The target was a bacterial DUF374 domain-containing protein: MLKKISRKLALYLLPFIGSVLIKILYKTNKKVFHAPQELSDENFIMACWHGELLMIPYAYLKYRKTPHVKLIISDHFDGTLIAKTLSYFGFGTIRGSSRRNAARALLQAIKALKEGCDLGITPDGPKGPRHEVADGIIVMAQKADVKITLVEIKPSSFWQLNSWDKFVIPKPFGTITYYISDLIDIGGLELEEARTLIKEGLLKHEQ

The starting binder was a nanobody, numbered sequentially along its chain: QVQLQESGGGLVQAGGSLRLSCAASGNTSSINLMGWYRQAPGKEREFVAAIRRRGSTYYADSVKGRFTISRDNAKNTVYLQMNSLKPEDTAVYYCASGGLRYWGQGTQVTVSS

A model of the two together, with the target as the first chain:
């Protein structure tokens, strides 16, 4: 009973606090962008590794001041916290765990792309392995006929969790370097060719 | 920096047809997906149809087989041919592009029974 009330309270407070922390970390870091000045107005998929996800809202908002984007997020309680946190940046979500709801989430993502929304995805998420590109991003891009931008986010100093994704939290008062590619067309590529192109592009600035 | 202007709306009897047009102007060279959305009184805006520069088309289930989207890339214009119209098709029809960032003013379609 008290644990249910505490969980309800967490659903309202933690996402707000999380959004404030993301904004503070962004404001307190110098930003360096190696990125095109503009992306075309067409809708797209924005991809980054799961371990670099924390600061992804600002990569998107650099190009899209009025967000029309959905992120694929697990249906578990922690996914609900993430979804509510991202809503403070104007981001929608598509909910689905990898196995139970994967097909539904894939179909919803393709539908959103065909209807003109942008899509955010972590090709190695939600369960990894780290830095391995799952088929989902390739299928979505090819079925919806949309291009992909590849994003790497590299803070100069950071905390790194001991998790499957080696999740990175930038420390304040450093520099966050964003690498954002031009839009890449993978239409007509074979699955392994597309996988390699995406993987190599997301590891281009890895140390 | 893209302006969208709809035309072709009006009043029509059930079973009739209308053709909507959406002309794009401004920096149109980067526009790929253009689409139609509609909003009936008291309802949320819903997707109707979209077309890519290269001709791929997508339709809502409620309009498949009755509506046809097409485009003329030289004129930067998208058309929605609406056949076998029903009273439930009554709505303001909006043209949109740029990942849903550019919207027209809308054109009223009214289907009388």
């Amino acid at each position: 009973m008290l644990k249910k009330i505490s969980r309800k309270l967490a659903l309202y407070l933690l996402p707000f606090i999380g959004s404030v922390l993301i904004k503070i970390l962004y404001k307190t870091n110098k930003k360096v962008f190696h990125a095109p000045q503009e992306l075309s107005d067409e809708n797209f998929i924005m991809a980054c590794w799961h371990g670099e996800l924390l600061m992804i809202p600002y990569a998107y908002l650099k190009y899209r001041k009025t967000p029309h984007v959905k992120l694929i997020i697990s249906d578990h309680f922690d996914g609900t916290l993430i979804a509510k946190t991202l809503s403070y940046f104007g981001f929608g979500t598509i909910r689905g765990s990898s196995r139970r709801n994967a097909a539904r989430a894939l179909l919803q993502a393709i539908k959103a792309l065909k209807e003109g929304c942008d899509l955010g995805i972590t090709p190695d998420g939600p369960k990894g392995p780290r830095h391995e590109v799952a088929d989902g991003i390739i299928v979505m891009a090819q079925k919806a006929d949309v291009k992909i931008t590849l994003v790497e986010i590299k803070p100069s100093s950071f905390w790194q969790l001991n998790s499957w994704d080696k999740f990175v939290i930038p420390k304040p008062f450093g520099t966050i370097t964003y690498y954002i590619s031009d839009l890449i067309d993978i239409g007509g590529l074979e699955l392994e060719e597309a996988r390699t192109l995406i993987k190599e592009g997301l590891l281009k600035h890895e140390q | 920096q893209v302006q969208l202007q709809e035309s072709g709306g009006g009043l029509v009897q059930a079973g009739g047809s209308l053709r909507l047009s959406c002309a794009a102007s401004g920096n149109t060279s980067s526009i790929n997906l253009m689409g139609w959305y509609r909003q009936a009184p008291g309802k949320e805006r819903e997707f109707v149809a979209a077309i890519r520069r290269r001709g791929s088309t997508y339709y809502a289930d409620s309009v498949k087989g009755r509506f046809t989207i097409s485009r003329d890339n030289a004129k930067n214009t998208v058309y929605l041919q609406m056949n076998s119209l029903k009273p439930e098709d009554t709505a303001v029809y909006y043209c949109a592009s740029g990942g849903l960032r550019y919207w027209g003013q809308g054109t009223q379609v009214t289907v009388s029974s």

Every structure and outcome here was computed, and no affinity was measured.

The first candidate carried S30N, and its predicted interface was plausibly as stable as before. Ser30, in the binder's CDR1, had rested against the target's Ser40, while asparagine only grazed Ser40 and Glu42. That contact seemed to matter little, and the starting design remained the running best.

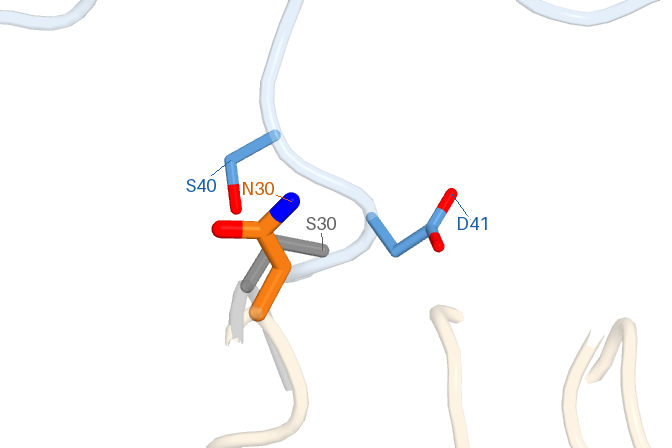
S30N beside the target's Ser40 and Asp41, with the old side chain in gray, the new one in orange and target residues in blue. Here and below, any dashes link polar atoms that lie close in one sampled model; the description keeps to bonds found in a majority of the models.

Relative to the running best, R54P/G98L/R101V made the predicted interaction much weaker. In CDR2, Arg54 had formed a salt bridge with the target's Asp145. In CDR3, Gly98 had skimmed the target's Asp41 and Arg101 had hydrogen-bonded to its backbone. The candidate could not be placed reliably. Lost charge and added bulk at the glycine were both plausible causes, but could not be separated.

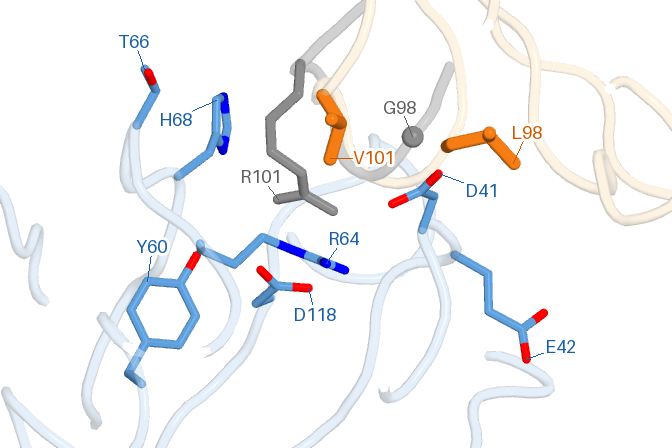
R101V and G98L, with the target's Asp41, Glu42, Arg64 and His68.

Taken on its own, R52E appeared to disfavor predicted binding strongly. Arg52, in CDR2, had hydrogen-bonded to the backbone of the target's Ala144 and Asp145, and without it no dependable pose emerged. Glutamate cannot donate those bonds, and its negative charge was probably unwelcome beside Asp145.

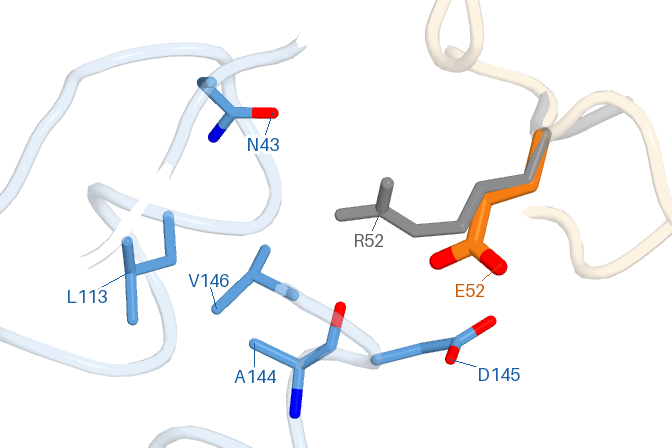
R52E laid onto the earlier pose, near the target's Asn43, Ala144 and Asp145.

The predicted effect of G98N on binding was negative. The binder's Gly98 had only brushed the target's Asp41, yet with asparagine the nanobody docked differently and the new side chain found no consistent partner. Glycine's small size or backbone freedom may have mattered to the shape of CDR3.

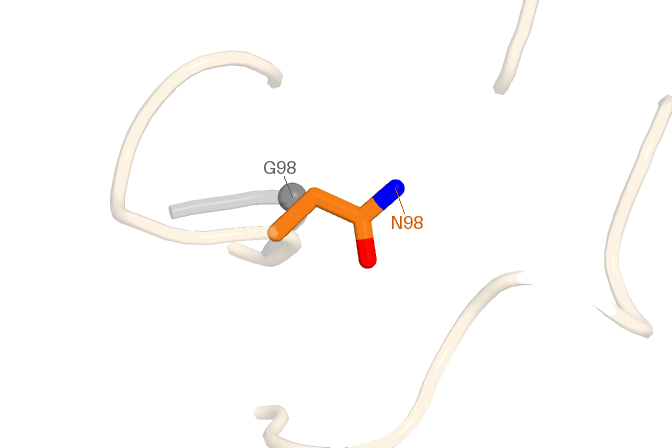
G98N with the old binder laid onto the new pose, and no target residue close enough to draw.

In the presence of R52I/G99A, modelled binding appeared greatly diminished, and the pose became uncertain. Isoleucine could not supply Arg52's hydrogen bonds to the target backbone. Alanine added a methyl group in CDR3, where Gly99 had lain lightly against the target's Asp41, Asn43, His68 and Gly116. Either mutation could have contributed.

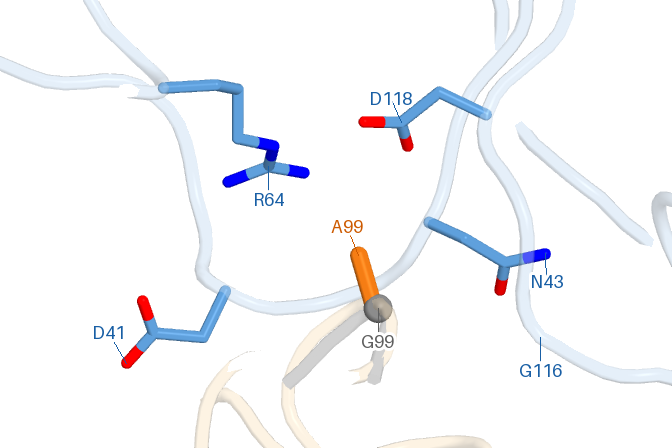
G99A among the target's Asp41, Asn43, Arg64, Gly116 and Asp118.

After R52K/G98D, the predicted interface was plausibly less stable. Lysine kept the positive charge, but the binder shifted. Lys52 left the target's Ala144 and Asp145, bonded to the backbone of Asp41 and Gly116, and formed a salt bridge with Asp118, close to the like charge of Arg64. The binder's Asp98 hardly reached the target's Thr66 and His68. None of the mutations so far was kept.

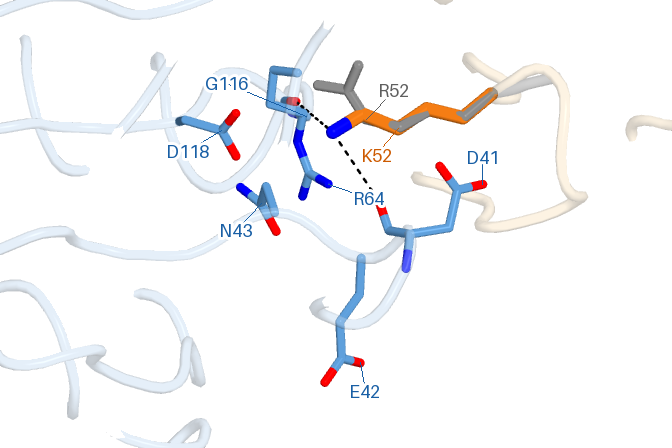
R52K with the old binder laid onto the new pose, near the target's Asp41, Arg64, Gly116 and Asp118.

Compared with the running best, G99H made the predicted interaction stronger. Where glycine had made only glancing contacts, His99 lay against the target's Asp41, Asn43 and Arg64 and formed a backbone-to-backbone hydrogen bond with Asp41. The binder's Arg101 also lost its contact with Arg64, presumably easing repulsion. A polar ring seemed to suit this charged patch, and the candidate became the running best.

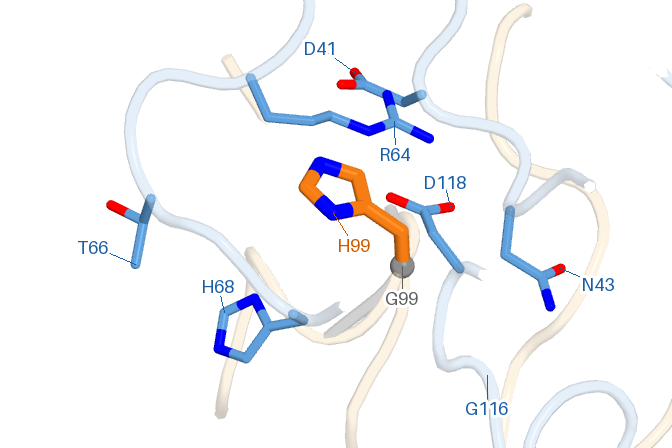
G99H with the target's Asp41, Asn43, Arg64, His68 and Asp118.

Taken together, N32R/R54Y/H99W appeared to disfavor predicted binding heavily. The mutations replaced CDR1's Asn32, which had touched the target's Glu42, removed the charge that paired with its Asp145, and enlarged the ring at binder position 99. With no trustworthy pose, the loss could not be assigned among them.

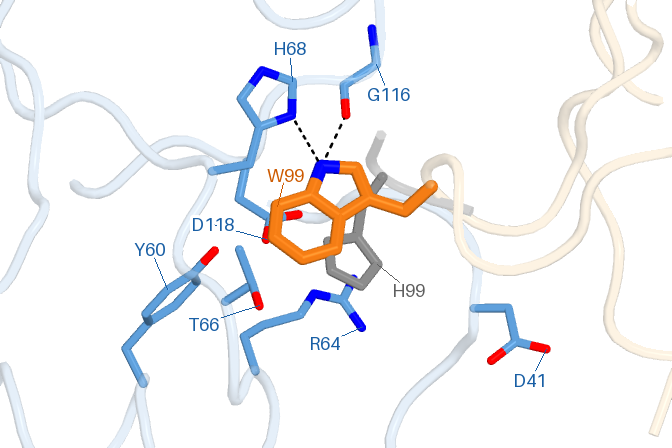
H99W with the target's Asp41, Arg64, Thr66, His68 and Asp118.

The computed effect of R52N/R54K/Y102R on binding was strongly negative. Lys54 preserved the salt bridge to the target's Asp145, and in CDR3, Arg102 replaced tyrosine's hydrogen bond to the target's Asp41 with a salt bridge. But Asn52 scarcely reached Asp145, giving up arginine's backbone bonds and charge pairing, and the binder's Arg101 lost a salt bridge to Asp41. Those losses may have outweighed the gain.

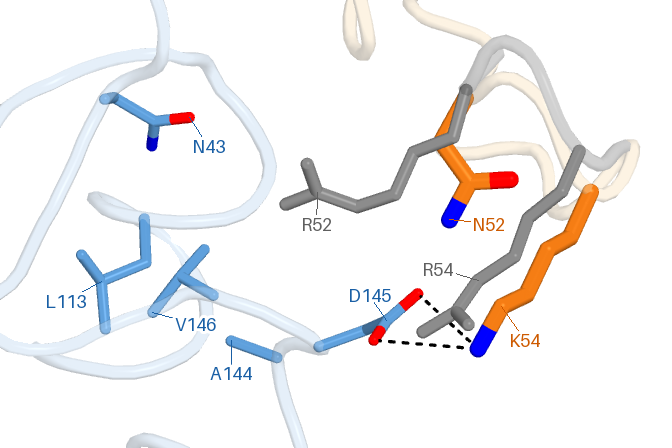
R52N and R54K near the target's Asn43, Ala144 and Asp145.

With R52N/Y102R, predicted binding appeared sharply diminished. This was the previous candidate with Arg54 left in place, and it yielded no reliable pose. R54K was therefore not needed for the drop. Losing Arg52's hold on the target's Ala144 and Asp145 was a likely cause, though Y102R was not tested alone.

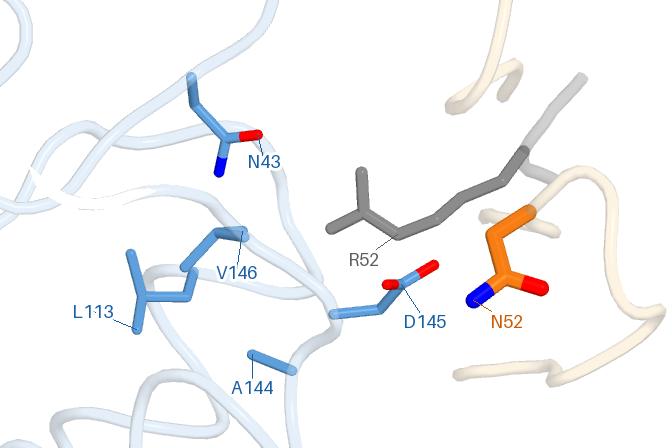
R52N near the target's Leu113, Ala144 and Asp145.

The predicted interface after R54K/S56I/Y58S, all in CDR2, was plausibly more stable. Lys54 kept the salt bridge to the target's Asp145 and also nestled against it. Ile56 reached the target's Lys114 and Asp145, where serine had made little contact. Ser58 gave up tyrosine's bond to the target's Ala144 backbone but bonded to Glu115, still touching Lys114. In CDR1, the backbone of Asn32 and Leu33 gained bonds to the target's Glu42. Shifting bulk from position 58 to 56 may have seated the binder better, and all three mutations were carried forward.

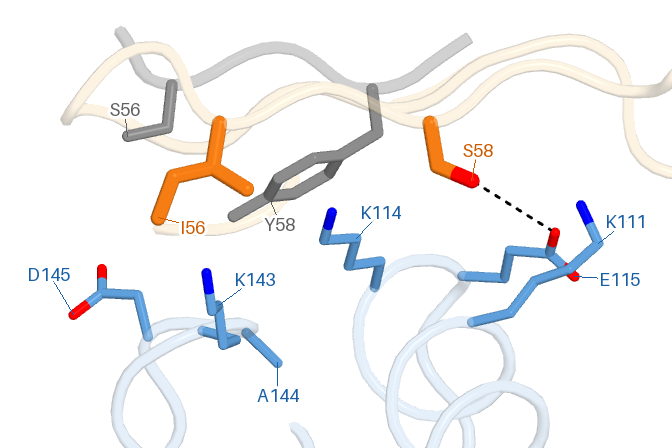
Y58S and S56I with the target's Lys111, Lys114, Glu115 and Asp145.

Relative to this new running best, R52N/Y102R made the predicted interaction stronger. Asn52 shed arginine's bonds to the target's Asn43 and nearby backbone, but now hydrogen-bonded to Asp145. Arg102 formed a salt bridge with the target's Asp41, and the binder's Ser58 gained a bond to the target's Lys111. This candidate differed from the much weaker R52N/R54K/Y102R only by S56I/Y58S, so those mutations apparently created a setting in which the shorter asparagine could serve. The pair was kept.

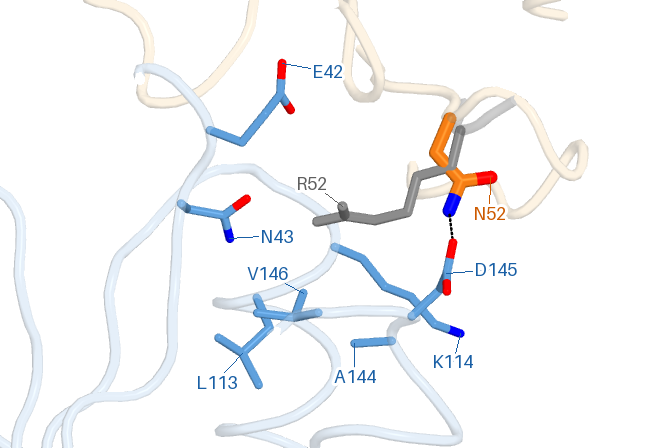
R52N with the target's Asn43, Lys114, Ala144 and Asp145.

On its own, R101S appeared neutral for predicted binding. By now the binder's Arg101 only skirted the target's Asp41, Tyr63 and Arg64, and serine stayed loosely near Asp41. The binder's His99 gained a bond to the Asp41 backbone while losing those to the target's His68 and Asp118. The long side chain seemed dispensable, but the running best was unchanged.

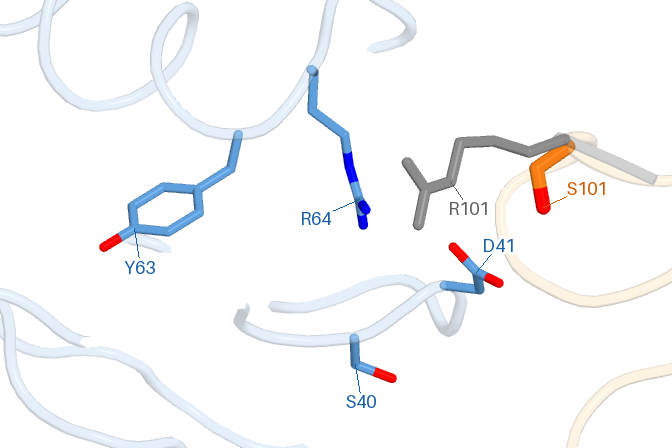
R101S near the target's Ser40, Asp41, Tyr63 and Arg64.

The predicted effect of I31N on binding was neutral. Ile31, in CDR1, had been marginally in touch with the target's Glu42, and asparagine had no lasting contact. The neighboring backbone bonds to Glu42 disappeared, perhaps offset by new contacts from the binder's Ile56, His99 and Leu100. The mutation was not kept.

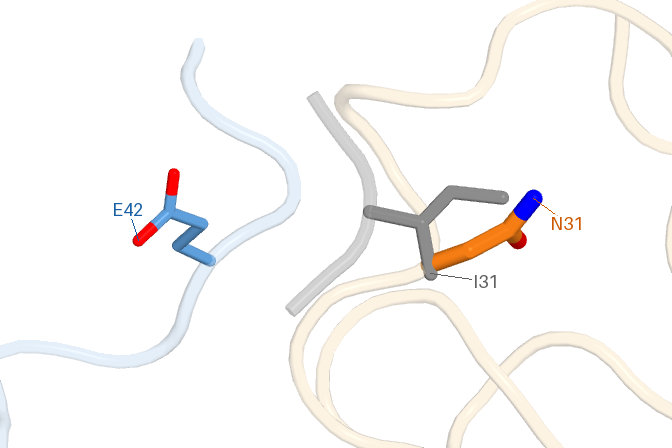
I31N beside the target's Glu42.

In the presence of I56L/G98A, modelled binding appeared much diminished. Leu56 retained the contact with the target's Lys114 and added Ala144, while Ala98 pressed against the target's Asp41. The backbone bonds from the binder's Asn32 and Leu33 to Glu42 were lost, although I31N had lost them without a predicted penalty, so the contacts did not fully explain the drop. The earlier G98N result cast suspicion on replacing the glycine.

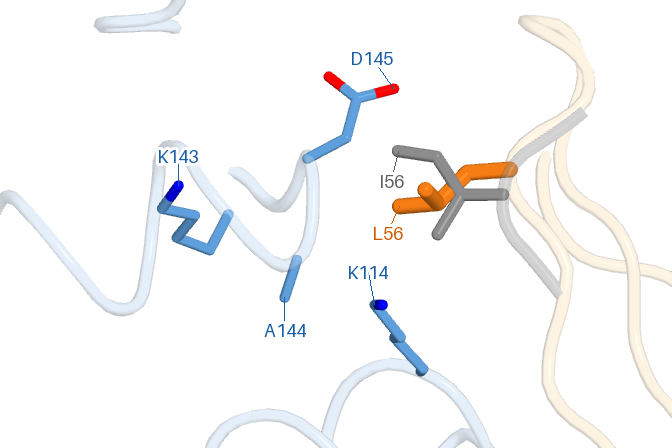
I56L near the target's Lys114, Lys143, Ala144 and Asp145.

The predicted interface after L33Y/S58H/H99W was plausibly far less stable. Tyr33, in CDR1, bonded to the target's Ala144 backbone but lost leucine's backbone bond to Glu42. His58 kept the bond to the target's Glu115, while both it and the backbone of the binder's Tyr59 lacked the earlier bonds to Lys111. Trp99 kept the backbone bond to the target's Asp41 but lost histidine's bonds to Arg64, His68 and Asp118. Together, the larger rings seemed to disrupt a polar network.

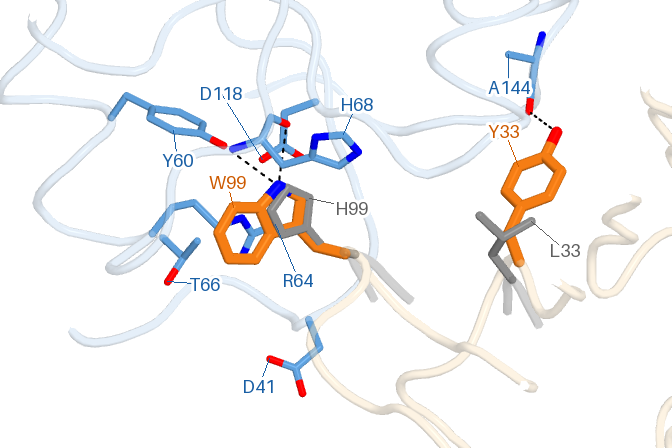
H99W and L33Y with the target's Asp41, Arg64, His68, Asp118 and Ala144.

Against the running best, G98M/L100M made the predicted interaction far weaker. In CDR3, Met98 leaned on the target's Asp41, while Met100 failed to maintain leucine's contact with the target's His68. CDR1's backbone bonds to Glu42 vanished, as did the bond from the binder's His99 to the target's Arg64. Crowding at position 98 was again a possible cause, though L100M could have shared responsibility.

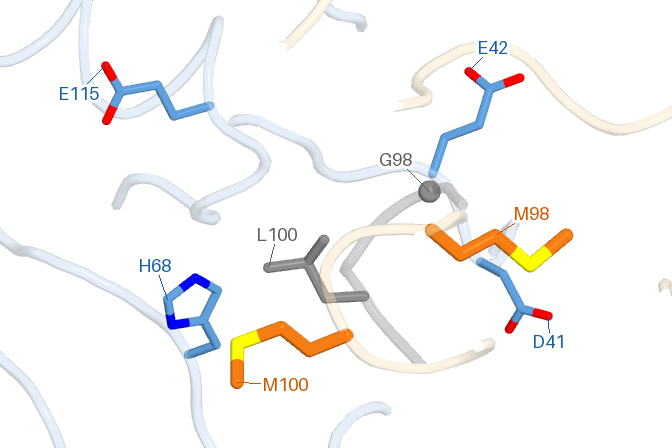
G98M and L100M with the target's Asp41, Glu42, His68 and Glu115.

The best design overall carried R52N/R54K/S56I/Y58S/G99H/Y102R. It was predicted to bind far better than the start, with a confidently modelled interface: QVQLQESGGGLVQAGGSLRLSCAASGNTSSINLMGWYRQAPGKEREFVAAINRKGITSYADSVKGRFTISRDNAKNTVYLQMNSLKPEDTAVYYCASGHLRRWGQGTQVTVSS

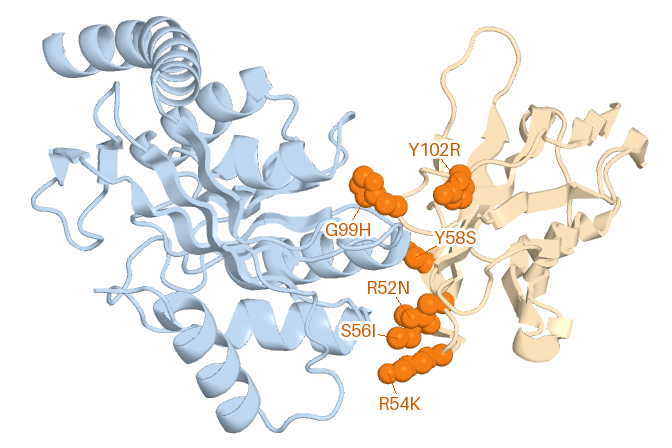
The final complex, with the target in pale blue, the binder in pale orange and the side chains that differ from the start as orange spheres.

For this target, the predictions favored a largely polar interface carried by CDR2 and CDR3. In CDR3, they favored histidine at position 99, amid the target's Asp41, Asn43, Arg64, His68 and Asp118, with Leu100 against His68 and Arg102 paired with Asp41. In CDR2, they favored a positive side chain at 54 facing the target's Asp145, isoleucine at 56 against Lys114, and a small hydroxyl at 58 bonding to the helical Lys111 and Glu115. Position 52 seemed to need a hydrogen-bond donor that could reach Asp145 or its backbone: arginine at first, and asparagine only once its neighbors had changed. Of the mutations retained, only G99H was tested alone.

Support came from the binder's Asn32 and Leu33 at the target's Glu42, its framework Phe47 at Glu115, and its Tyr59 backbone at Lys111. Binder positions 30, 31 and 101 each tolerated the one mutation tried there alone. The predictions argued against a negative charge at 52 and against replacing Gly98, since every candidate that did so fared worse. They also cautioned against tryptophan at 99 and against removing the positive charge at 54, although those changes were seen only alongside others.